User: The target is a Reelin domain-containing protein from Pseudococcidae, possibly just one domain: MLKISAISFIILILVDQHYGFQSGAPEDVCLDMTPKHYNAKPQLPPAPYKITIDKFSIPEDGTIGVSIGGSEVFRGFLLQARDSQQKIVGKFESHSSAKLLNCLSGTNNAITHRNATDKFSIVLKWKPAGFKGSANFVATVLKSAPIFWTQLKSPQFEVV

The starting minibinder has 71 residues: LTMEELEAMQAQAQRDAVEAFERAKRERREAGDDNPRILSPAQRAEYDRLEAEWERRSERIQERKKEVAAQ

This is the structural model for those sequences.
Amino acid sequence: MLKISAISFIILILVDQHYGFQSGAPEDVCLDMTPKHYNAKPQLPPAPYKITIDKFSIPEDGTIGVSIGGSEVFRGFLLQARDSQQKIVGKFESHSSAKLLNCLSGTNNAITHRNATDKFSIVLKWKPAGFKGSANFVATVLKSAPIFWTQLKSPQFEVV
Amino acid sequence: LTMEELEAMQAQAQRDAVEAFERAKRERREAGDDNPRILSPAQRAEYDRLEAEWERRSERIQERKKEVAAQ
Repeated sequence: MLKISAISFIILILVDQHYGFQSGAPEDVCLDMTPKHYNAKPQLPPAPYKITIDKFSIPEDGTIGVSIGGSEVFRGFLLQARDSQQKIVGKFESHSSAKLLNCLSGTNNAITHRNATDKFSIVLKWKPAGFKGSANFVATVLKSAPIFWTQLKSPQFEVV
Repeated sequence: LTMEELEAMQAQAQRDAVEAFERAKRERREAGDDNPRILSPAQRAEYDRLEAEWERRSERIQERKKEVAAQ
């Protein structure tokens, strides 16, 4: 049973390498967070996923844990923190199952999946890195390449 | 085929993939499946086939865009 699962996992990875999302989101989607090359429309709300946070107020040297998960597995995601003017803020910490992105003029300010395997949840850590003010997380979550939701939002948080 | 016709074919393949996903959810619920996140082998095979068709049509659109850009 376990060996059969490992074999299936290897085959799925090989098939997924040609999809354009199997190794994470490209940086050209930093602004609108929408897959472009698939010419596909996002699914209507509600998504089967929620974006949750462990803290609603932190000092400038604090850390927020942000979670993606819900009632369905997902294969991909892109996550950013945005301020009240929709500017991408803060930096994510590295994660063994995720890949950091440098969106626009920032560094490590977005995070995406490393591979397109089925995921039940993921928890990512974020730091203000000089940002102060109000923000929330915004995500795109893909059940699969043709089935995805955009503009999933966490509750607002404050960096004081 | 025109770009409009290719886009319509790709949109239909996307609707087919969405319908297969929704049908799998209904079948799990009707069977009383305790773990609704797990597809049966038959459901997985059907969804994989539909996703592959969607991908093929998406690639055809990209090829057509490159042809138009090159004149």

Where does it sit?

Expert: Its two helices and connecting loop cover target residues His37 to Lys41, Gly70 to Arg75, Phe120, and Lys143 to Ile147. All structures and effects here come from a predictive model and its scoring of the interface, without experimental confirmation.

User: What does Gln14Ser/Glu55Leu do in the first round?

Expert: Binder Gln14 rests on target Ala40 and hydrogen-bonds to the backbone of Lys41 and Pro146, while Glu55 has no steady partner. The pair is predicted to weaken binding greatly. No reliable pose emerges, perhaps because serine is too short to bridge those backbones.

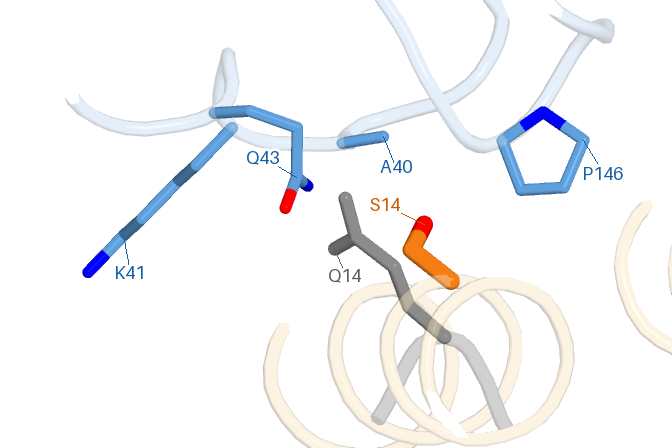
Gln14Ser overlaid on the parent pose near Ala40, Lys41 and Pro146, with the old side chain gray, the new one orange and target residues blue. The close-ups each come from a single predicted structure, whose polar contacts are dashed; some don't hold up in repeat predictions, and the text doesn't count them.

User: And Gln14Phe/Lys25Asp/Arg37Asp/Gln62Phe?

Expert: Besides Gln14's bridge, this alters Lys25, which grazes target Glu72; Arg37, which bonds to the Gly70 backbone and lies against Ser71, Glu72, Val73 and Phe120; and Gln62, which bonds to the His37 backbone. The variant is far inferior by the score. Its placement is uncertain, but lost hydrogen bonds and new acids near target Glu72 could both hurt.

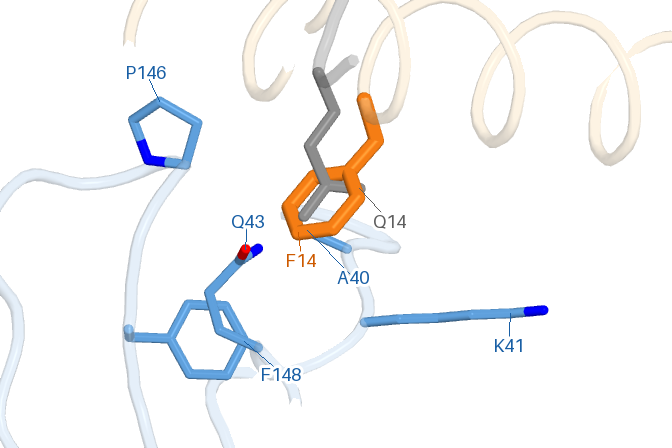
Gln14Phe overlaid on the parent pose near target Ala40, Lys41, Pro146 and Phe148.

User: What about Gln14Leu/Phe21Leu?

Expert: Gln14 makes its backbone bonds, and Phe21 leans on target Glu72, Lys143 and Ile147. Predicted binding weakens, with no dependable pose. Leucine cannot hydrogen-bond through its side chain and has no flat ring, so either mutation may be responsible.

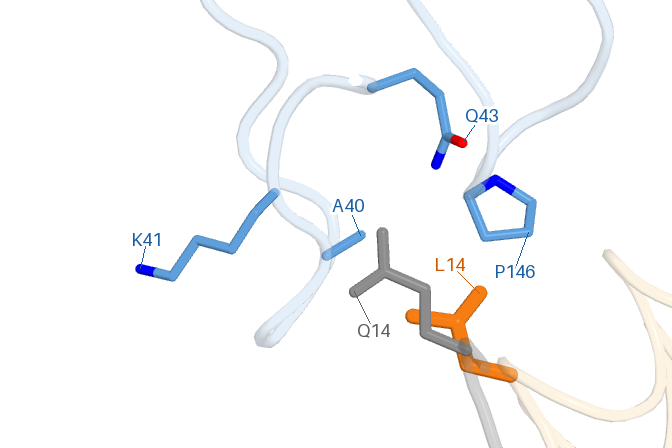
Gln14Leu beside target Ala40, Lys41, Gln43 and Pro146.

User: How does Val18Gln/Pro36Val/Trp54Met/Glu55Arg fare?

Expert: Val18 touches target Ile147, and Trp54 nestles among Tyr38, Ala40, Ala145 and Pro146. Pro36 and Glu55 lack stable contacts. By the score, this is much inferior. The model cannot place it confidently, and flexible methionine plausibly fills less of the patch than tryptophan.

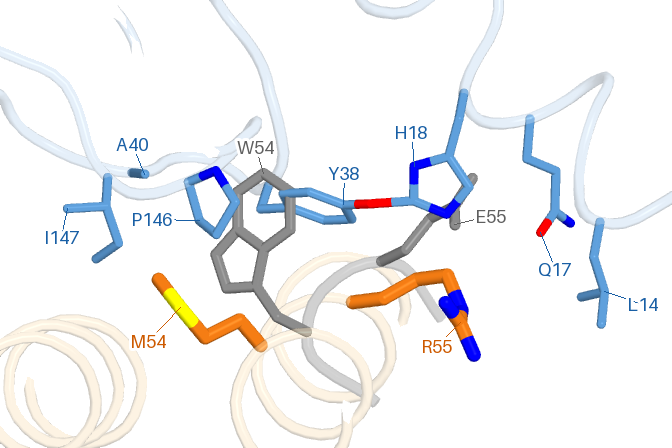
Trp54Met and Glu55Arg with target His18, Tyr38, Ala40 and Pro146.

User: And Phe21Tyr/Glu51Gln?

Expert: Phe21 lies against target Glu72, Lys143 and Ile147, while Glu51 forms a salt bridge with Arg75 and touches Pro146. A large loss of binding is predicted, and the pose is unresolved. Removing the charge facing Arg75 may matter, though the added hydroxyl could too.

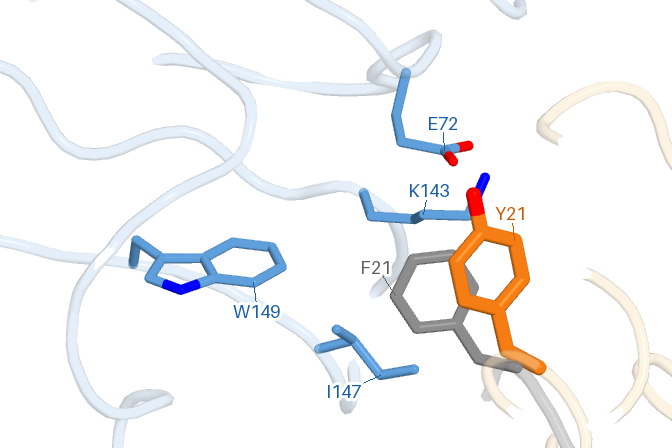
Phe21Tyr overlaid on the parent pose near target Glu72, Lys143, Ile147 and Trp149.

User: What happens with Glu59Gly/Glu63Leu?

Expert: Neither glutamate, both on the second helix, holds a steady target contact. The pair is superior by the score and becomes the parent sequence. The new residues make no steady contact either, and binder Arg37 loses its packing on target Ser71, so contacts do not explain the gain.

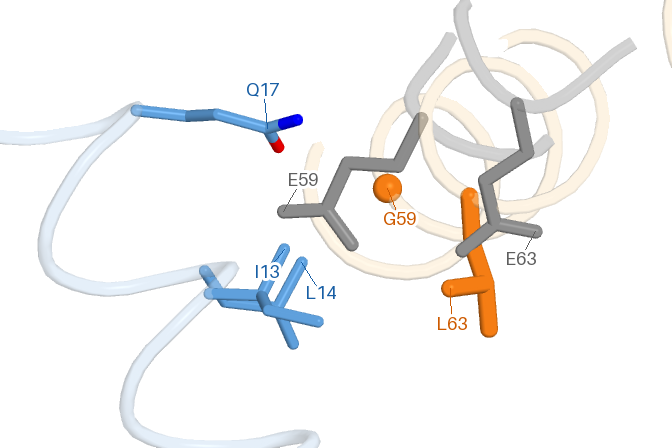
Glu59Gly and Glu63Leu with target Ile13, Leu14 and Gln17.

User: From there, what about Val18Lys/Phe21Tyr/Arg44Gly/Glu51Asp?

Expert: In this parent, Val18 brushes target Gln43 and Ile147, and Phe21 meets Glu72, Lys143, Ile147 and Trp149. Arg44 pairs with Asp118 while near the like-charged Arg75. Glu51 pairs with Arg75, bonds to the Ala145 backbone and contacts Ala145 and Pro146. The set is predicted to weaken binding sharply. No clear pose results; disturbing two salt bridges together is one possible cause.

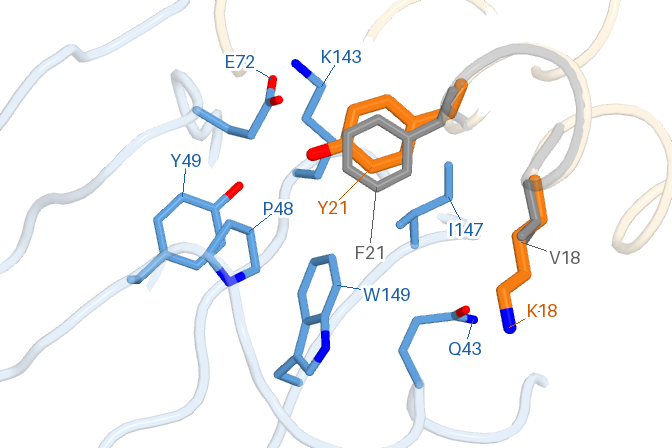
Phe21Tyr and Val18Lys overlaid on the parent pose near target Gln43, Glu72, Lys143 and Ile147.

User: And Glu7His/Pro36Trp/Asp48Glu/Trp54Arg?

Expert: Glu7 and Asp48 only skim target Asn39 and Arg75, respectively. Pro36 sits against Ser71 and Phe120, and Trp54 fills its patch between Tyr38 and Pro146. This variant is far inferior by the score and has no trustworthy pose. Arginine may suit that largely nonpolar patch poorly, and tryptophan may crowd the binder's loop.

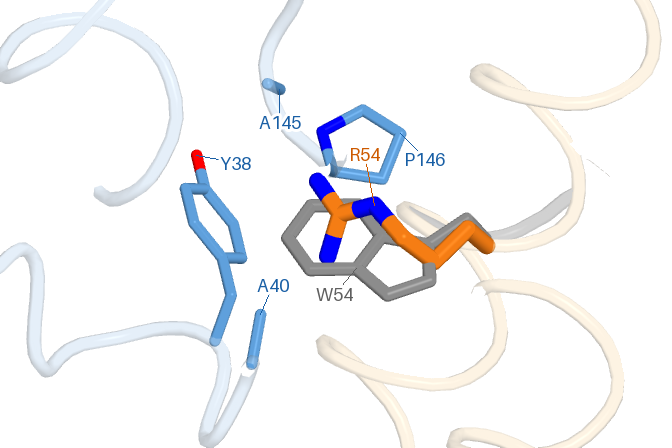
Trp54Arg overlaid on the parent pose among target Tyr38, Ala40, Ala145 and Pro146.

User: What does Tyr47Asp/Glu55Phe/Gln62Tyr/Arg64Leu do?

Expert: Tyr47 and Arg64 have no steady partners in this parent. Glu55 now touches and hydrogen-bonds to target His18, and Gln62 bonds to the His37 backbone. The combination is predicted to strengthen binding greatly and becomes the parent sequence.

The pose shifts. Phe55 contacts target His18, Tyr38 and Ala145, Tyr62 meets Tyr38, and Asp47 and Leu64 stay unengaged. Binder Gln10 trades its backbone bond to target Tyr38 for packing, Phe21 leaves Glu72 and Lys143 for Ser144, and Lys25 pairs with Glu72. Aromatic enclosure of target Tyr38 is a plausible reason, though no mutation is isolated.

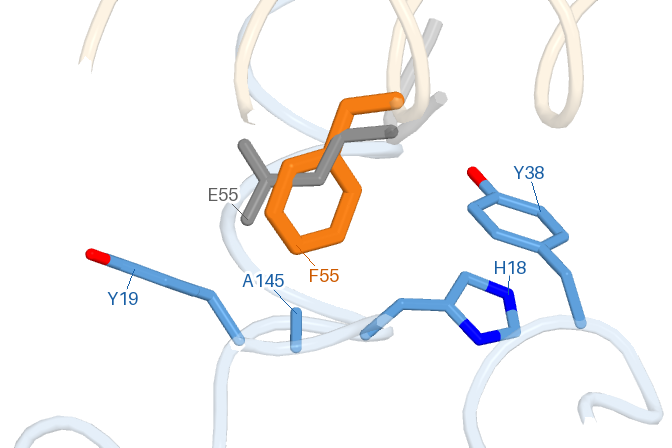
Glu55Phe with target His18, Tyr19, Tyr38 and Ala145.

User: How about Ile38Val/Asp48Leu?

Expert: Binder Ile38 grazes target Val73, and Asp48 now has a salt bridge with Arg75. The score is essentially level, so the parent sequence stays. Val38 still grazes Val73, Leu48 only brushes Arg75, and binder Arg44 loses contact with Arg75. The bridge seems dispensable, perhaps because Glu51 remains and a repulsion eases.

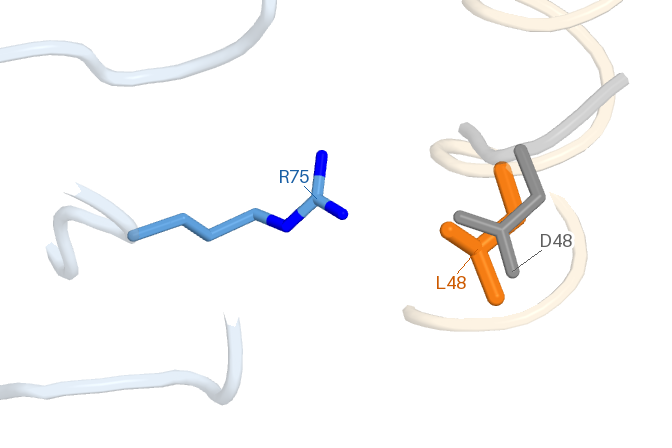
Asp48Leu beside target Arg75.

User: And Phe21Tyr/Arg44His/Glu51Gln/Leu63Met?

Expert: Phe21 rests on target Ser144 and Ile147, Arg44 pairs with Asp118, and Glu51 links Arg75 and Ala145. Leu63 now reaches target Ile10 and Leu14. The result is inferior by the score. Tyr21 meets Lys143 and Ile147, His44 hydrogen-bonds to Asp118, and Gln51 keeps only the Ala145 contacts, while Met63 has no steady partner. Two lost salt bridges and lost hydrophobic packing probably share the cost.

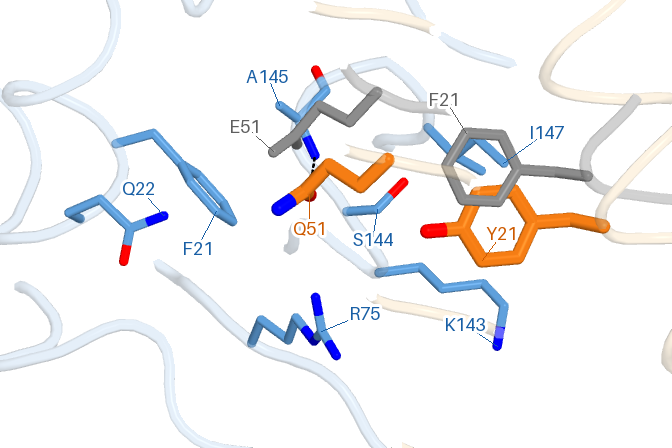
Glu51Gln and Phe21Tyr with target Arg75, Lys143, Ala145 and Ile147.

User: What about Gln14Lys/Phe21Tyr/Pro36Gly/Glu51Asn?

Expert: Gln14, Phe21 and Glu51 hold the contacts already described, and Pro36 lightly touches target Ser71, Glu72, Val73 and Phe120. Binding is predicted to weaken substantially. Lys14 keeps both backbone bonds and adds one to target Gln43, Tyr21 bonds to Glu72, and Trp54 gains Ala40. However, Asn51 retains only the Ala145 backbone bond, and Gly36 brushes just Ser71 and Glu72. The extra bonds apparently cannot offset losing the Arg75 bridge or loosening the loop.

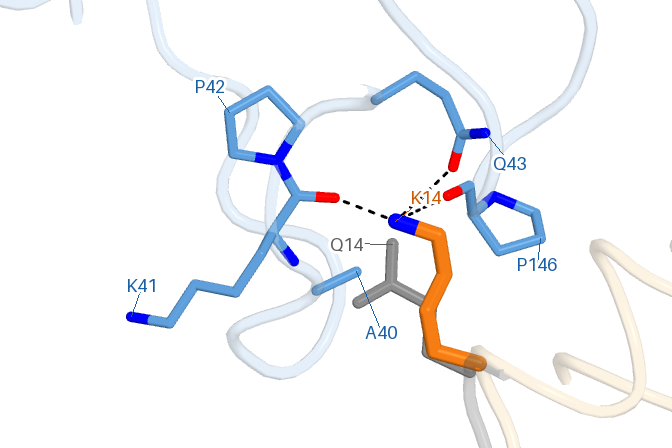
Gln14Lys with target Ala40, Lys41, Gln43 and Pro146.

User: And Gln14Lys/Arg44Ala/Glu51Asn/Trp54Phe?

Expert: Gln14 bridges the target backbones, Arg44 and Glu51 pair with Asp118 and Arg75, and Trp54 covers His37, Tyr38, Ala145 and Pro146. The score puts this variant far below the parent sequence. No pose is convincing, possibly because both charge pairs go while the ring shrinks.

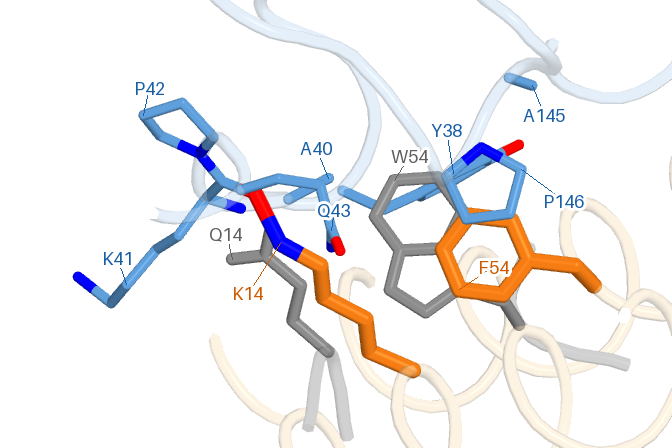
Gln14Lys and Trp54Phe with target Tyr38, Ala40, Lys41 and Pro146.

User: What does Phe21His/Gly59Glu do?

Expert: Phe21 contacts target Ser144 and Ile147, while Gly59 skims Leu14 and Tyr38. Predicted binding is about unchanged, and the parent sequence is kept. His21 still meets Ile147, and Glu59 skims the same residues as glycine. A smaller ring seems adequate at 21, and glycine appears unnecessary at 59.

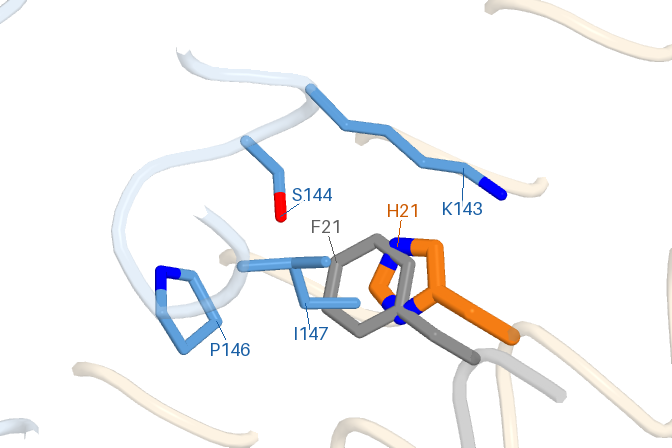
Phe21His with target Lys143, Ser144, Pro146 and Ile147.

User: How does Ala17Phe/Ile38Tyr/Glu51Asp/Gly59Ser fare?

Expert: Ala17 sits against target Pro146, Glu51 links Arg75 and Ala145, and Ile38 and Gly59 make only glancing contacts. It is markedly inferior by the score. Phe17 leaves Pro146 and just brushes Ile147, while binder Tyr38 and Ser59 remain marginal. Asp51 keeps the salt bridge but loses Ala145, suggesting that reach matters alongside charge, though bulk at 17 may also hurt.

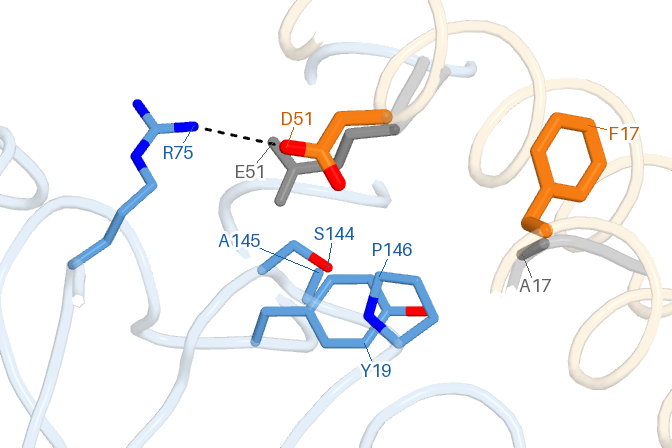
Glu51Asp and Ala17Phe with target Arg75, Ser144, Ala145 and Pro146.

User: And Ala17Glu/Phe21Lys/Trp54Asp/Ser58Ile?

Expert: Ala17, Phe21 and Trp54 together cover target Ser144 to Ile147, and Ser58 touches Tyr38. The prediction is much weaker binding, without a settled pose. Three new charges against a mostly nonpolar surface are a likely cause.

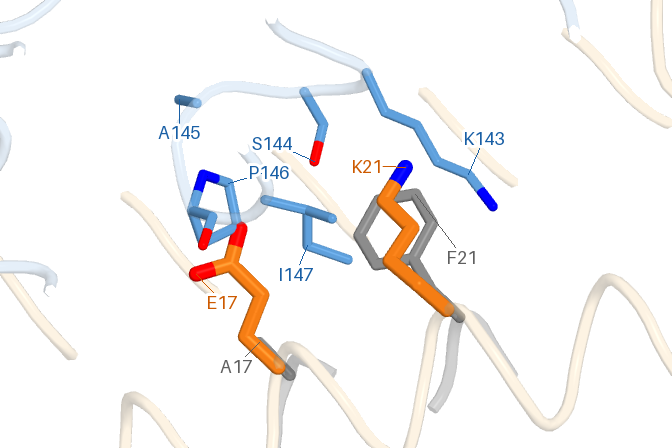
Phe21Lys and Ala17Glu overlaid on the parent pose along target Lys143 to Ile147.

User: What about Gln14His/Arg37Asn/Trp54Phe/Phe55Glu?

Expert: Gln14 bonds to the target's Lys41 and Pro146 backbones, Arg37 lies on Phe120, and Trp54 and Phe55 both press on Tyr38. This variant is far inferior by the score. His14 loses the Lys41 bond, Asn37 keeps Phe120, Phe54 holds only Ala145 and Pro146, and Glu55 only Ala145. Small gains elsewhere, including Leu63 on target Ile11, seemingly cannot compensate for uncovering Tyr38.

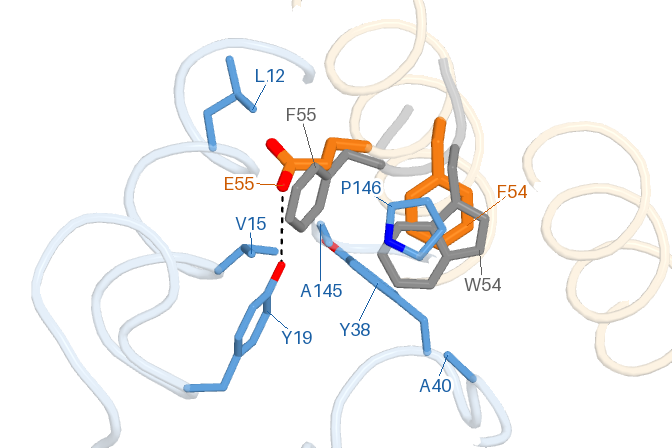
Phe55Glu and Trp54Phe with target Tyr19, Tyr38, Ala145 and Pro146.

User: Which design is best overall?

Expert: The one carrying Glu59Gly/Glu63Leu and Tyr47Asp/Glu55Phe/Gln62Tyr/Arg64Leu is far superior to the start by the score, with a confidently predicted interface: LTMEELEAMQAQAQRDAVEAFERAKRERREAGDDNPRILSPAQRAEDDRLEAEWFRRSGRIYLLKKEVAAQ

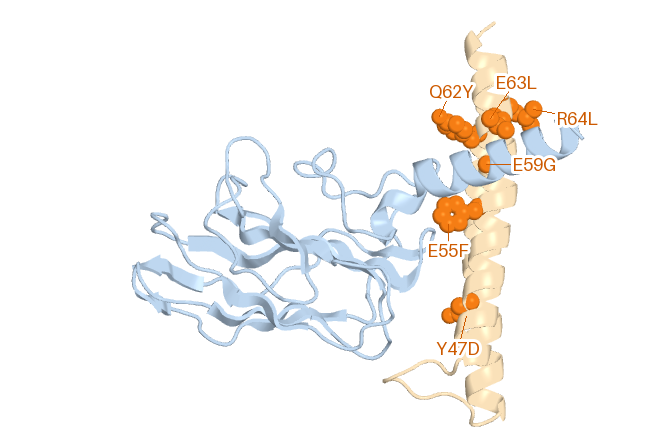
The whole final complex, target pale blue and binder pale orange, with side chains that differ from the start as orange spheres.

User: What does this target want from a binder?

Expert: The predictions favor aromatic binder residues Trp54, Phe55 and Tyr62 around target Tyr38, with tryptophan also reaching Ala145 and Pro146. They favor glutamine at 14 for the backbones of target Lys41 and Pro146, and glutamate at 51, charged and long enough to reach both Arg75 and Ala145.

Supporting contacts come from a small residue at binder 17 against target Pro146, valine at 18 and phenylalanine or histidine at 21 against Ile147, and leucine at 63 against Ile10 and Leu14. Binder Lys25 and Arg44 complement target Glu72 and Asp118, while binder positions 48 and 59 appear more tolerant.

The predictions argue against replacing Gln14, shortening or neutralizing Glu51, shrinking Trp54, or putting charges against the target's Ala145 to Ile147 surface. Since every round changes several residues, these preferences remain inferences from combinations.